Engineer: The target is a PIN domain nuclease from Bacteroidota: MKYVFIDTNIIVDLIGDRKPFSKYAIEIFTLAESKSLKLFTSSHTLATTYYILKSVMHDKALREVMSSMLEYVTVISVTEDIIRKSFRSKYSDVEDAIQIYCASTIPKMNCIVTRNTKDFKNSEIRALAPDQLLSEL

The starting nanobody, numbered sequentially, is: QVQLVESGGGLVQAGGTLKLSCAASGSTSSISVMAWYRQAPGKQRELVASIFPLGLTAYADSVKGRFTISKDNAENTLYLRMNSLKPEDTAVYYCKAFKLYYDDYDNYWGQGTQVTVSS

Folding the sequences together gives this model.
């Protein structure tokens, strides 16, 4: 079972059913349900996803679907240590640094899945697009 | 360009059942999340139910356990099965779809179908 950290855009693709990318997010979450993948994300990712989607979705519906989605994903807390490391990092985007350091707290973490792989180029943990991850399985 | 057409509304006695349909046509491959809303006379339009990928759904508290939202992706049709109808369910029911893309979204609304629940 591969350990995979999913970035904000994967969850937005799923919950928002954002075509043409949602088919990949759906398949990734289906593989988590069947225990072929173990999905992780950060508490930062969830807050950001809610912020993005609250402007376009009814609040009650969004909260319910996000709560249900948590059955598929293990949440990594953004700690003070992670924040301090992120501000001191060489990464040009502090939010990406937070994601990378959260993912690094899990020793078996195989990859970070994101549609913005170029933003994670210098990550110690390899970054894959959703379709690249699915092609390896 | 997405067009939404609701059907299945009508008059029913309290405790009855209705099934609403919303047929989507046009550029349907770009449609994202679909939902049912309703508007009673003198009230604001309110969410009834939404359907998301993986069969995930959300319902207004007032309809939980009585209404079921579903979607036939092959037919591009959204359904609302309404059981145990109450006079308080009397409203115009609207189908909504939205298309989420990059930094923006488009909303699509149907014309609505009247549901009247008599005592």
């Amino acid at each position: 079972m591969k350990y995979v950290f999913i970035d904000t855009n994967i969850i937005v693709d799923l919950i928002g059913d954002r075509k043409p990318f949602s088919k990949y997010a759906i398949e990734i979450f289906t593989l988590a349900e069947s225990k072929s993948l173990k999905l992780f994300t950060s508490s930062h990712t969830l807050a950001t996803t809610y912020y993005i989607l609250k402007s376009v979705m009814h609040d009650k519906a969004l909260r319910e679907v996000m709560s249900s989605m948590l059955e598929y994903v293990t949440v990594i807390s953004v700690t003070e240590d992670i924040i301090r490391k992120s501000f001191r990092s060489k990464y040009s985007d502090v939010e990406d640094a937070i994601q990378i350091y959260c993912a690094s707290t899990i020793p078996k973490m195989n990859c970070i899945v994101t549609r913005n792989t170029k933003d994670f180029k210098n990550s110690e943990i390899r970054a894959l697009a959703p379709d690249q991850l699915l092609s390896e399985l | 360009q997405v067009q939404l057409v609701e059907s299945g509304g009508g008059l029913v006695q309290a405790g009855g059942t209705l099934k609403l349909s919303c047929a989507a046509s046009g550029s349907t491959s770009s449609i994202s999340v679909m939902a049912w809303y309703r508007q009673a006379p003198g009230k604001q339009r309110e969410l009834v139910a939404s359907i998301f990928p993986l069969g995930l759904t959300a319902y207004a508290d007032s309809v939980k356990g009585r209404f079921t939202i579903s979607k036939d992706n092959a037919e591009n049709t959204l359904y609302l099965r309404m059981n145990s109808l109450k006079p308080e369910d009397t409203a115009v029911y609207y189908c909504k779809a939205f298309k989420l893309y990059y930094d923006d979204y488009d909303n699509y609304w149907g014309q609505g179908t009247q549901v009247t629940v008599s005592s």

Analyst: All structures and binding effects discussed here are predicted, not measured.

Engineer: What does the binder swap Val33 to Glu do alongside Pro53 to Leu, Leu56 to Val and Leu100 to Gly?

Analyst: On the target, Val33 touches Gly16; Pro53 meets Leu14, Asp17 and Ile26; Leu56 meets Val65; and Leu100 meets Gly16 and Arg18. The candidate ranks far lower than the start. It has no reliable pose, and no single swap can be blamed.

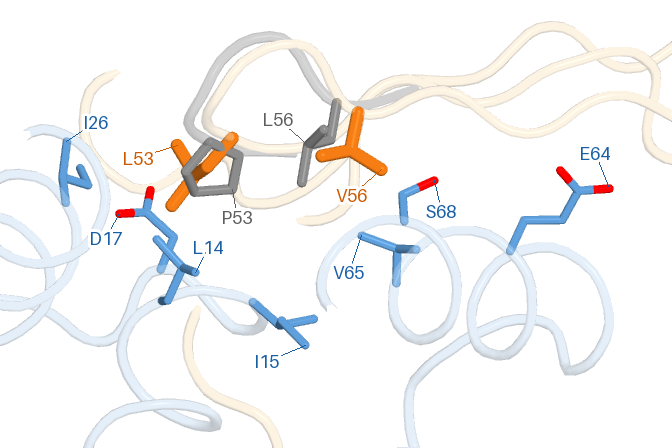
Pro53 to Leu and Leu56 to Val near target Leu14 and Val65, with old side chains gray, new ones orange and target residues blue. Dashes in these pictures mark polar contacts in a single prediction; the text counts only contacts that most of the models share.

Engineer: And Val33 to Thr, Leu56 to Phe, Ala58 to Met and Tyr59 to Phe?

Analyst: The first two touch target Gly16 and Val65, Ala58 sits against target Ala61 and Glu64, and Tyr59 grazes that glutamate. Computed binding goes down sharply. Placement is uncertain, but larger CDR2 side chains may crowd the target helix.

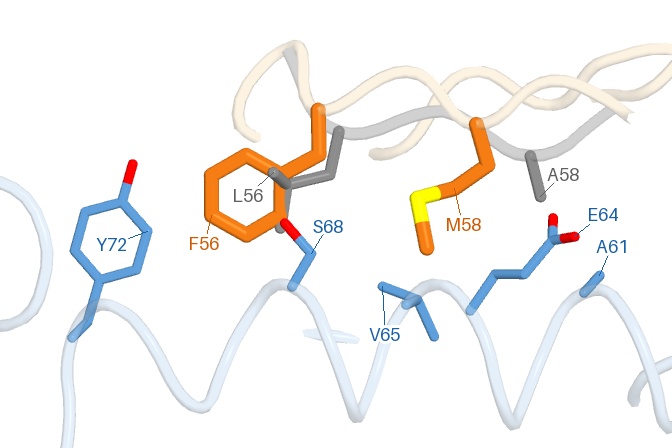
Ala58 to Met and Leu56 to Phe beside target Ala61 and Val65.

Engineer: Ser32 to Ala, Leu54 to Met, Leu100 to Arg and Tyr102 to His?

Analyst: Ser32 hydrogen-bonds to the target backbone, Leu54 contacts target Leu14 and Phe29, and the others lie by target Arg18. This scores far below the start, with no dependable pose. Losing the serine hydroxyl may contribute.

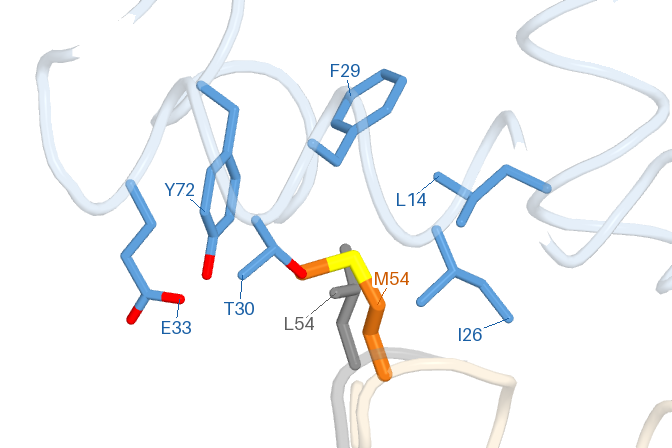
Leu54 to Met near target Leu14 and Phe29.

Engineer: What about Tyr105 to Val?

Analyst: This CDR3 tyrosine rests on target Val56. The candidate ranks far higher and becomes the parent sequence. Valine keeps that contact, and framework Leu47 gains one with target Lys60. A compact side chain may fit more easily, though the contacts hardly explain so large a gain.

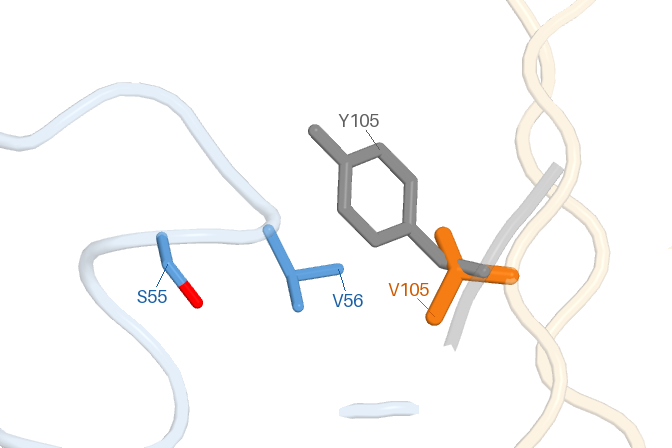
Tyr105 to Val beside target Ser55 and Val56.

Engineer: Leu100 to Arg alone?

Analyst: Leu100 lies against target Gly16 and Arg18, with a backbone hydrogen bond to target Lys19. Computed binding drops steeply. No pose is trustworthy, but a charge probably suits this spot poorly, especially beside another arginine.

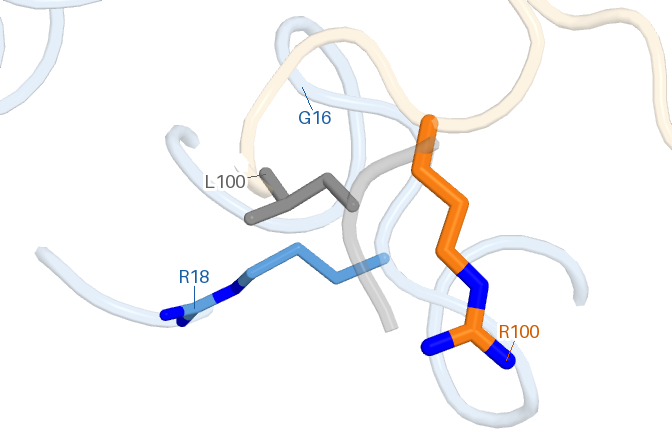
Leu100 to Arg beside target Gly16 and Arg18.

Engineer: Leu100 to Phe with Tyr101 to Val?

Analyst: Leu100 has those same contacts, and Tyr101 leans on target Lys19. The pair scores above the parent sequence, and both carry forward. Phe100 additionally reaches target Val12, while Val101 only brushes Lys19. Binder Ile31 loses its hydrogen bond to Lys19, and Leu47 its new contact. The ring's nonpolar reach plausibly helps, although neither swap is isolated.

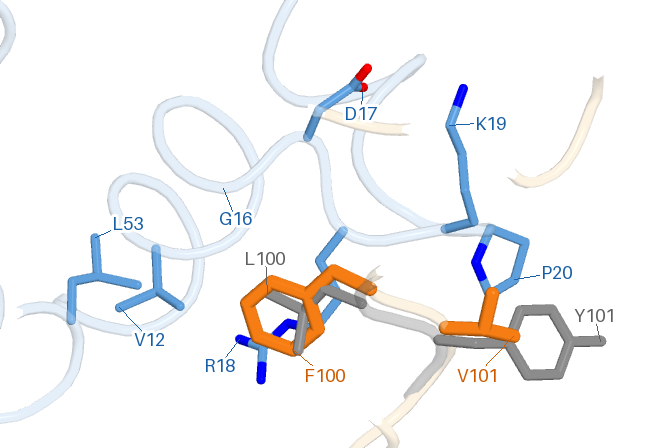
Leu100 to Phe and Tyr101 to Val near target Val12, Arg18 and Lys19.

Engineer: Ser50 to Phe and Leu54 to Arg?

Analyst: Ser50 grazes target Ala61, and Leu54 nestles among target Leu14, Phe29 and Tyr72. The candidate ranks much lower and cannot be placed reliably. Putting a charge in that hydrophobic patch is one likely cost.

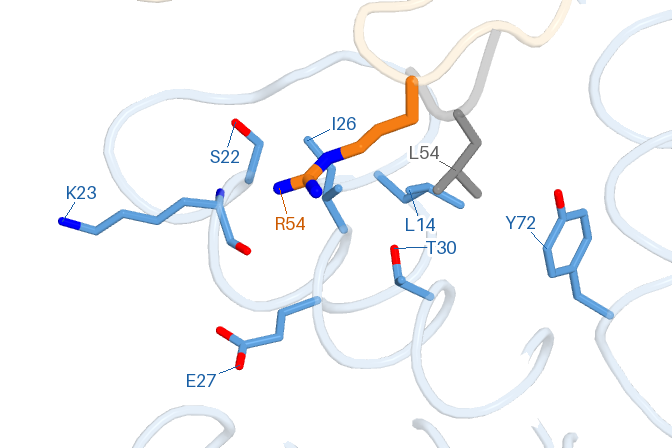
Leu54 to Arg, overlaid on the parent's pose, near target Leu14 and Tyr72.

Engineer: How about Ser50 to Arg and Leu56 to Phe?

Analyst: Ser50 is near target Ala61, and Leu56 touches target Val65 and Ser68. Computed binding falls a long way. The geometry is unresolved; there may be too little room against this helix.

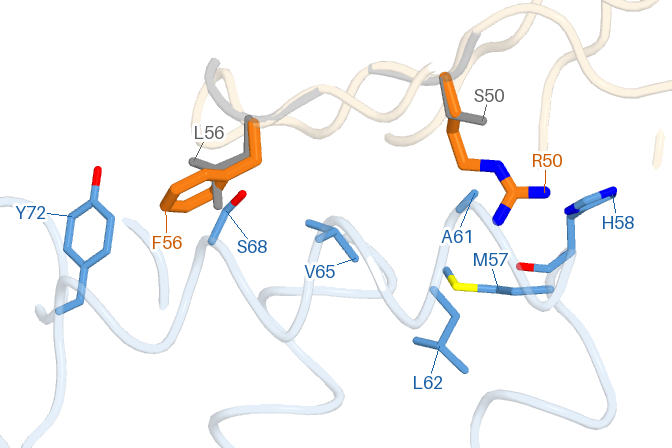
Leu56 to Phe and Ser50 to Arg, overlaid on the parent's pose, near target Ala61 and Val65.

Engineer: Val33 to Lys, Leu54 to Arg, Leu56 to Phe and Val105 to Trp?

Analyst: Their target partners include Gly16, Phe29, Val65 and Val56, respectively. This scores far below the parent sequence, without a credible pose. Added charge or bulk could each disrupt these nonpolar contacts.

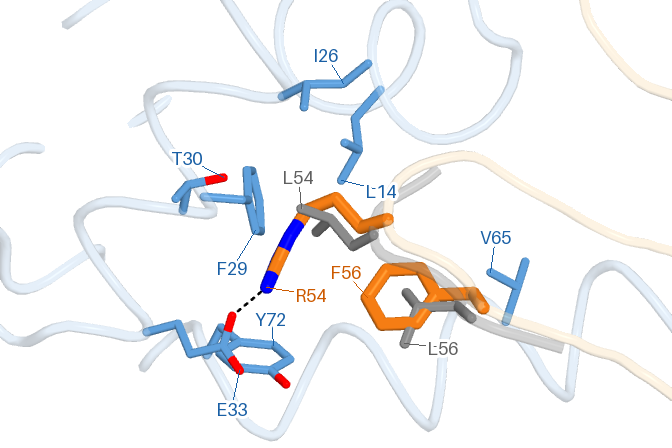
Leu54 to Arg and Leu56 to Phe near target Phe29, Val65 and Tyr72.

Engineer: Phe52 to Trp with Leu54 to Gln?

Analyst: Phe52 fits among target Ile15, Met57, Ala61 and Val65, and Leu54 covers the target's Phe29 patch. The pair ranks far lower. With the pose uncertain, I can only suspect an oversized ring or a misplaced polar amide.

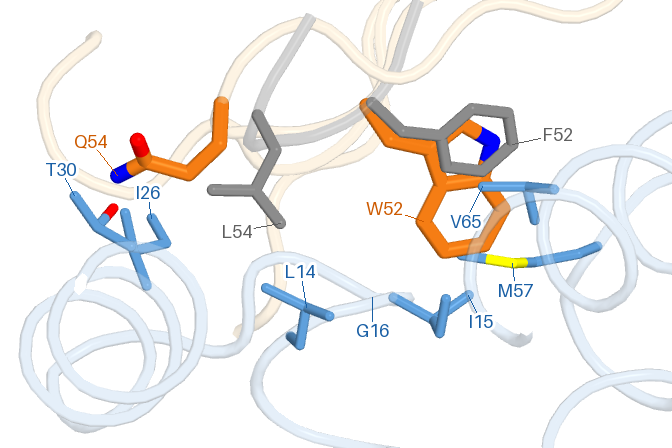
Phe52 to Trp and Leu54 to Gln, overlaid on the parent's pose, near target Leu14, Ile15 and Met57.

Engineer: Ser30 to Glu, Ala58 to Gly, Phe100 to Tyr and Tyr102 to His?

Analyst: Ser30 skims target Lys19, and Ala58 meets target Ala61 and Glu64. Phe100 and Tyr102 both hydrogen-bond to Lys19 through the backbone, their rings reaching target Val12 and Phe21, respectively. Computed binding goes far down. No convincing pose emerges, leaving the cause unclear.

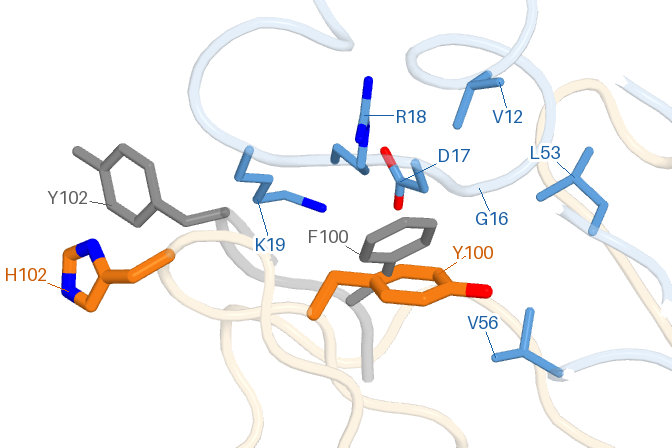
Phe100 to Tyr and Tyr102 to His near target Val12, Arg18 and Lys19.

Engineer: Phe100 to Glu by itself?

Analyst: The ring covers target Val12, Gly16 and Arg18. The candidate scores far below the parent sequence and has no settled pose. Since either charge fares badly here, the site probably favors nonpolar packing despite the nearby arginine.

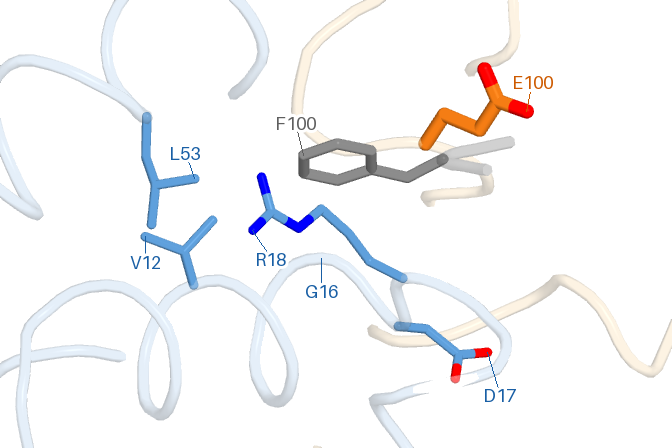
Phe100 to Glu near target Val12, Gly16 and Arg18.

Engineer: And Val101 to Trp?

Analyst: Val101 makes only glancing contact with target Lys19. The ranking is essentially unchanged, so valine stays. Tryptophan lies against Lys19, binder Ile31 regains its hydrogen bond, and binder Val33 reaches target Met57. Extra contacts need not improve computed binding.

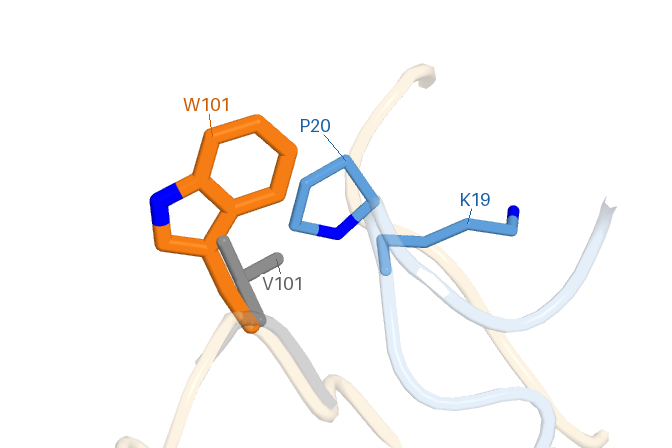
Val101 to Trp beside target Lys19 and Pro20.

Engineer: Ser30 to Thr, Gly55 to Asp, Phe98 to Leu and Lys99 to Arg?

Analyst: Ser30 brushes target Lys19, Phe98 touches target Val56 and Met57, and the other two have no lasting target contact. The candidate ranks higher and becomes the parent sequence. Leu98 keeps only Val56, which binder Phe100 now also reaches, while the other swaps add no contacts. CDR3 may settle better, but no single swap earns the credit.

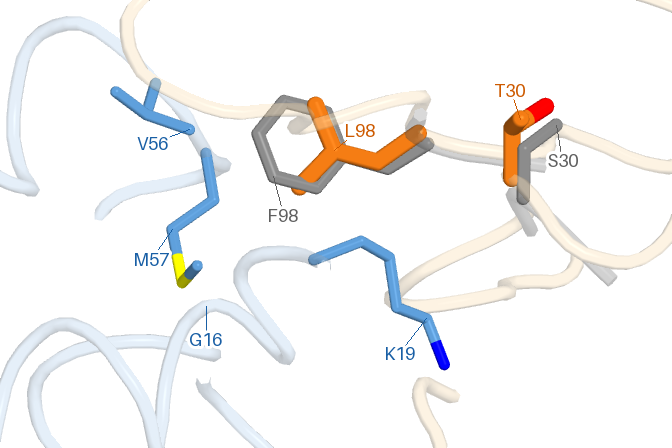
Phe98 to Leu and Ser30 to Thr near target Lys19, Val56 and Met57.

Engineer: Leu54 to Trp, Thr57 to Tyr, Val101 to Gln and Tyr102 to Val?

Analyst: Leu54 occupies its hydrophobic patch, Thr57 grazes target Glu64, Val101 touches target Lys19, and Tyr102 spans target Lys19 to Phe21. Computed binding goes down sharply. Trp54 adds contacts with target Thr30 and Glu33, hydrogen-bonding to the former, but Val102 retains only Phe21, and binder Asp103 loses its salt bridge to target Arg18. The losses along that loop may outweigh the gains.

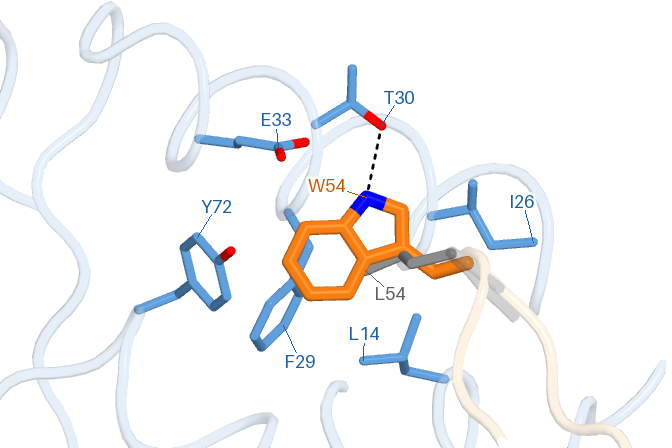
Leu54 to Trp near target Phe29, Thr30 and Glu33.

Engineer: Ser29 to Gln, Ser32 to His, Phe100 to Asp and Tyr102 to Asn?

Analyst: Ser29 skims target Lys19, Ser32 hydrogen-bonds to target Asp17, and the rings' target partners include Val12, Val56, Pro20 and Phe21. This ranks far lower. Gln29 and His32 gain contacts, but Asp100 keeps only target Arg18 and Lys19, and Asn102 disengages. Lost aromatic packing is a likely cause.

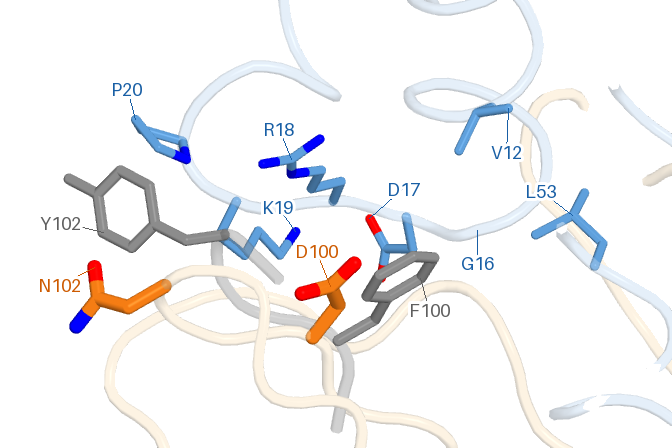
Phe100 to Asp and Tyr102 to Asn near target Val12, Arg18 and Pro20.

Engineer: Which design ranks highest overall?

Analyst: It carries Ser30 to Thr, Gly55 to Asp, Phe98 to Leu, Lys99 to Arg, Leu100 to Phe, Tyr101 to Val and Tyr105 to Val. It scores far above the start, with a confidently predicted interface: QVQLVESGGGLVQAGGTLKLSCAASGSTSTISVMAWYRQAPGKQRELVASIFPLDLTAYADSVKGRFTISKDNAENTLYLRMNSLKPEDTAVYYCKALRFVYDDVDNYWGQGTQVTVSS

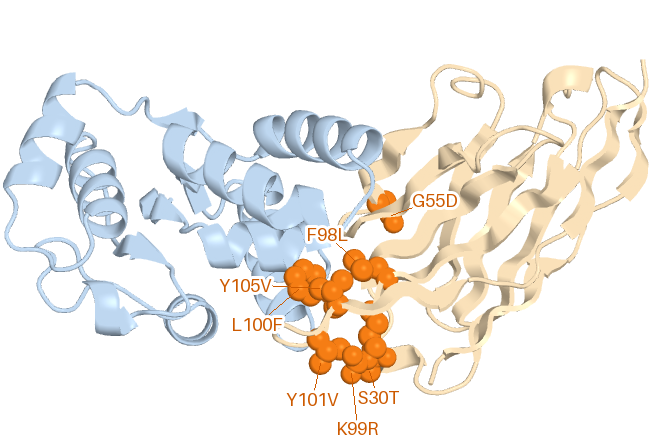
The final complex, with the target pale blue, the binder pale orange and changed side chains as orange spheres.

Engineer: What does this target want from a binder?

Analyst: The predictions favor a hydrophobic CDR2, with Phe52, Pro53, Leu54, Leu56 and a small Ala58 against the target's helices. In CDR3, they favor Phe100 reaching target Val12, Tyr102 along target Lys19 to Phe21, and aliphatic Leu98 and Val105 on target Val56. Of the gains, only Val105's is isolated. Polar support comes from binder Ser32 bonding to the target backbone, and from binder Asp61, Lys64 and Asp103 pairing with target Lys60, Glu64 and Arg18, respectively.

Binder position 101 tolerates either valine or tryptophan. The predictions argue against charge at 100 and, less certainly because those swaps come in groups, against polar residues at 33 or 54, extra bulk in CDR2, and replacing Tyr102.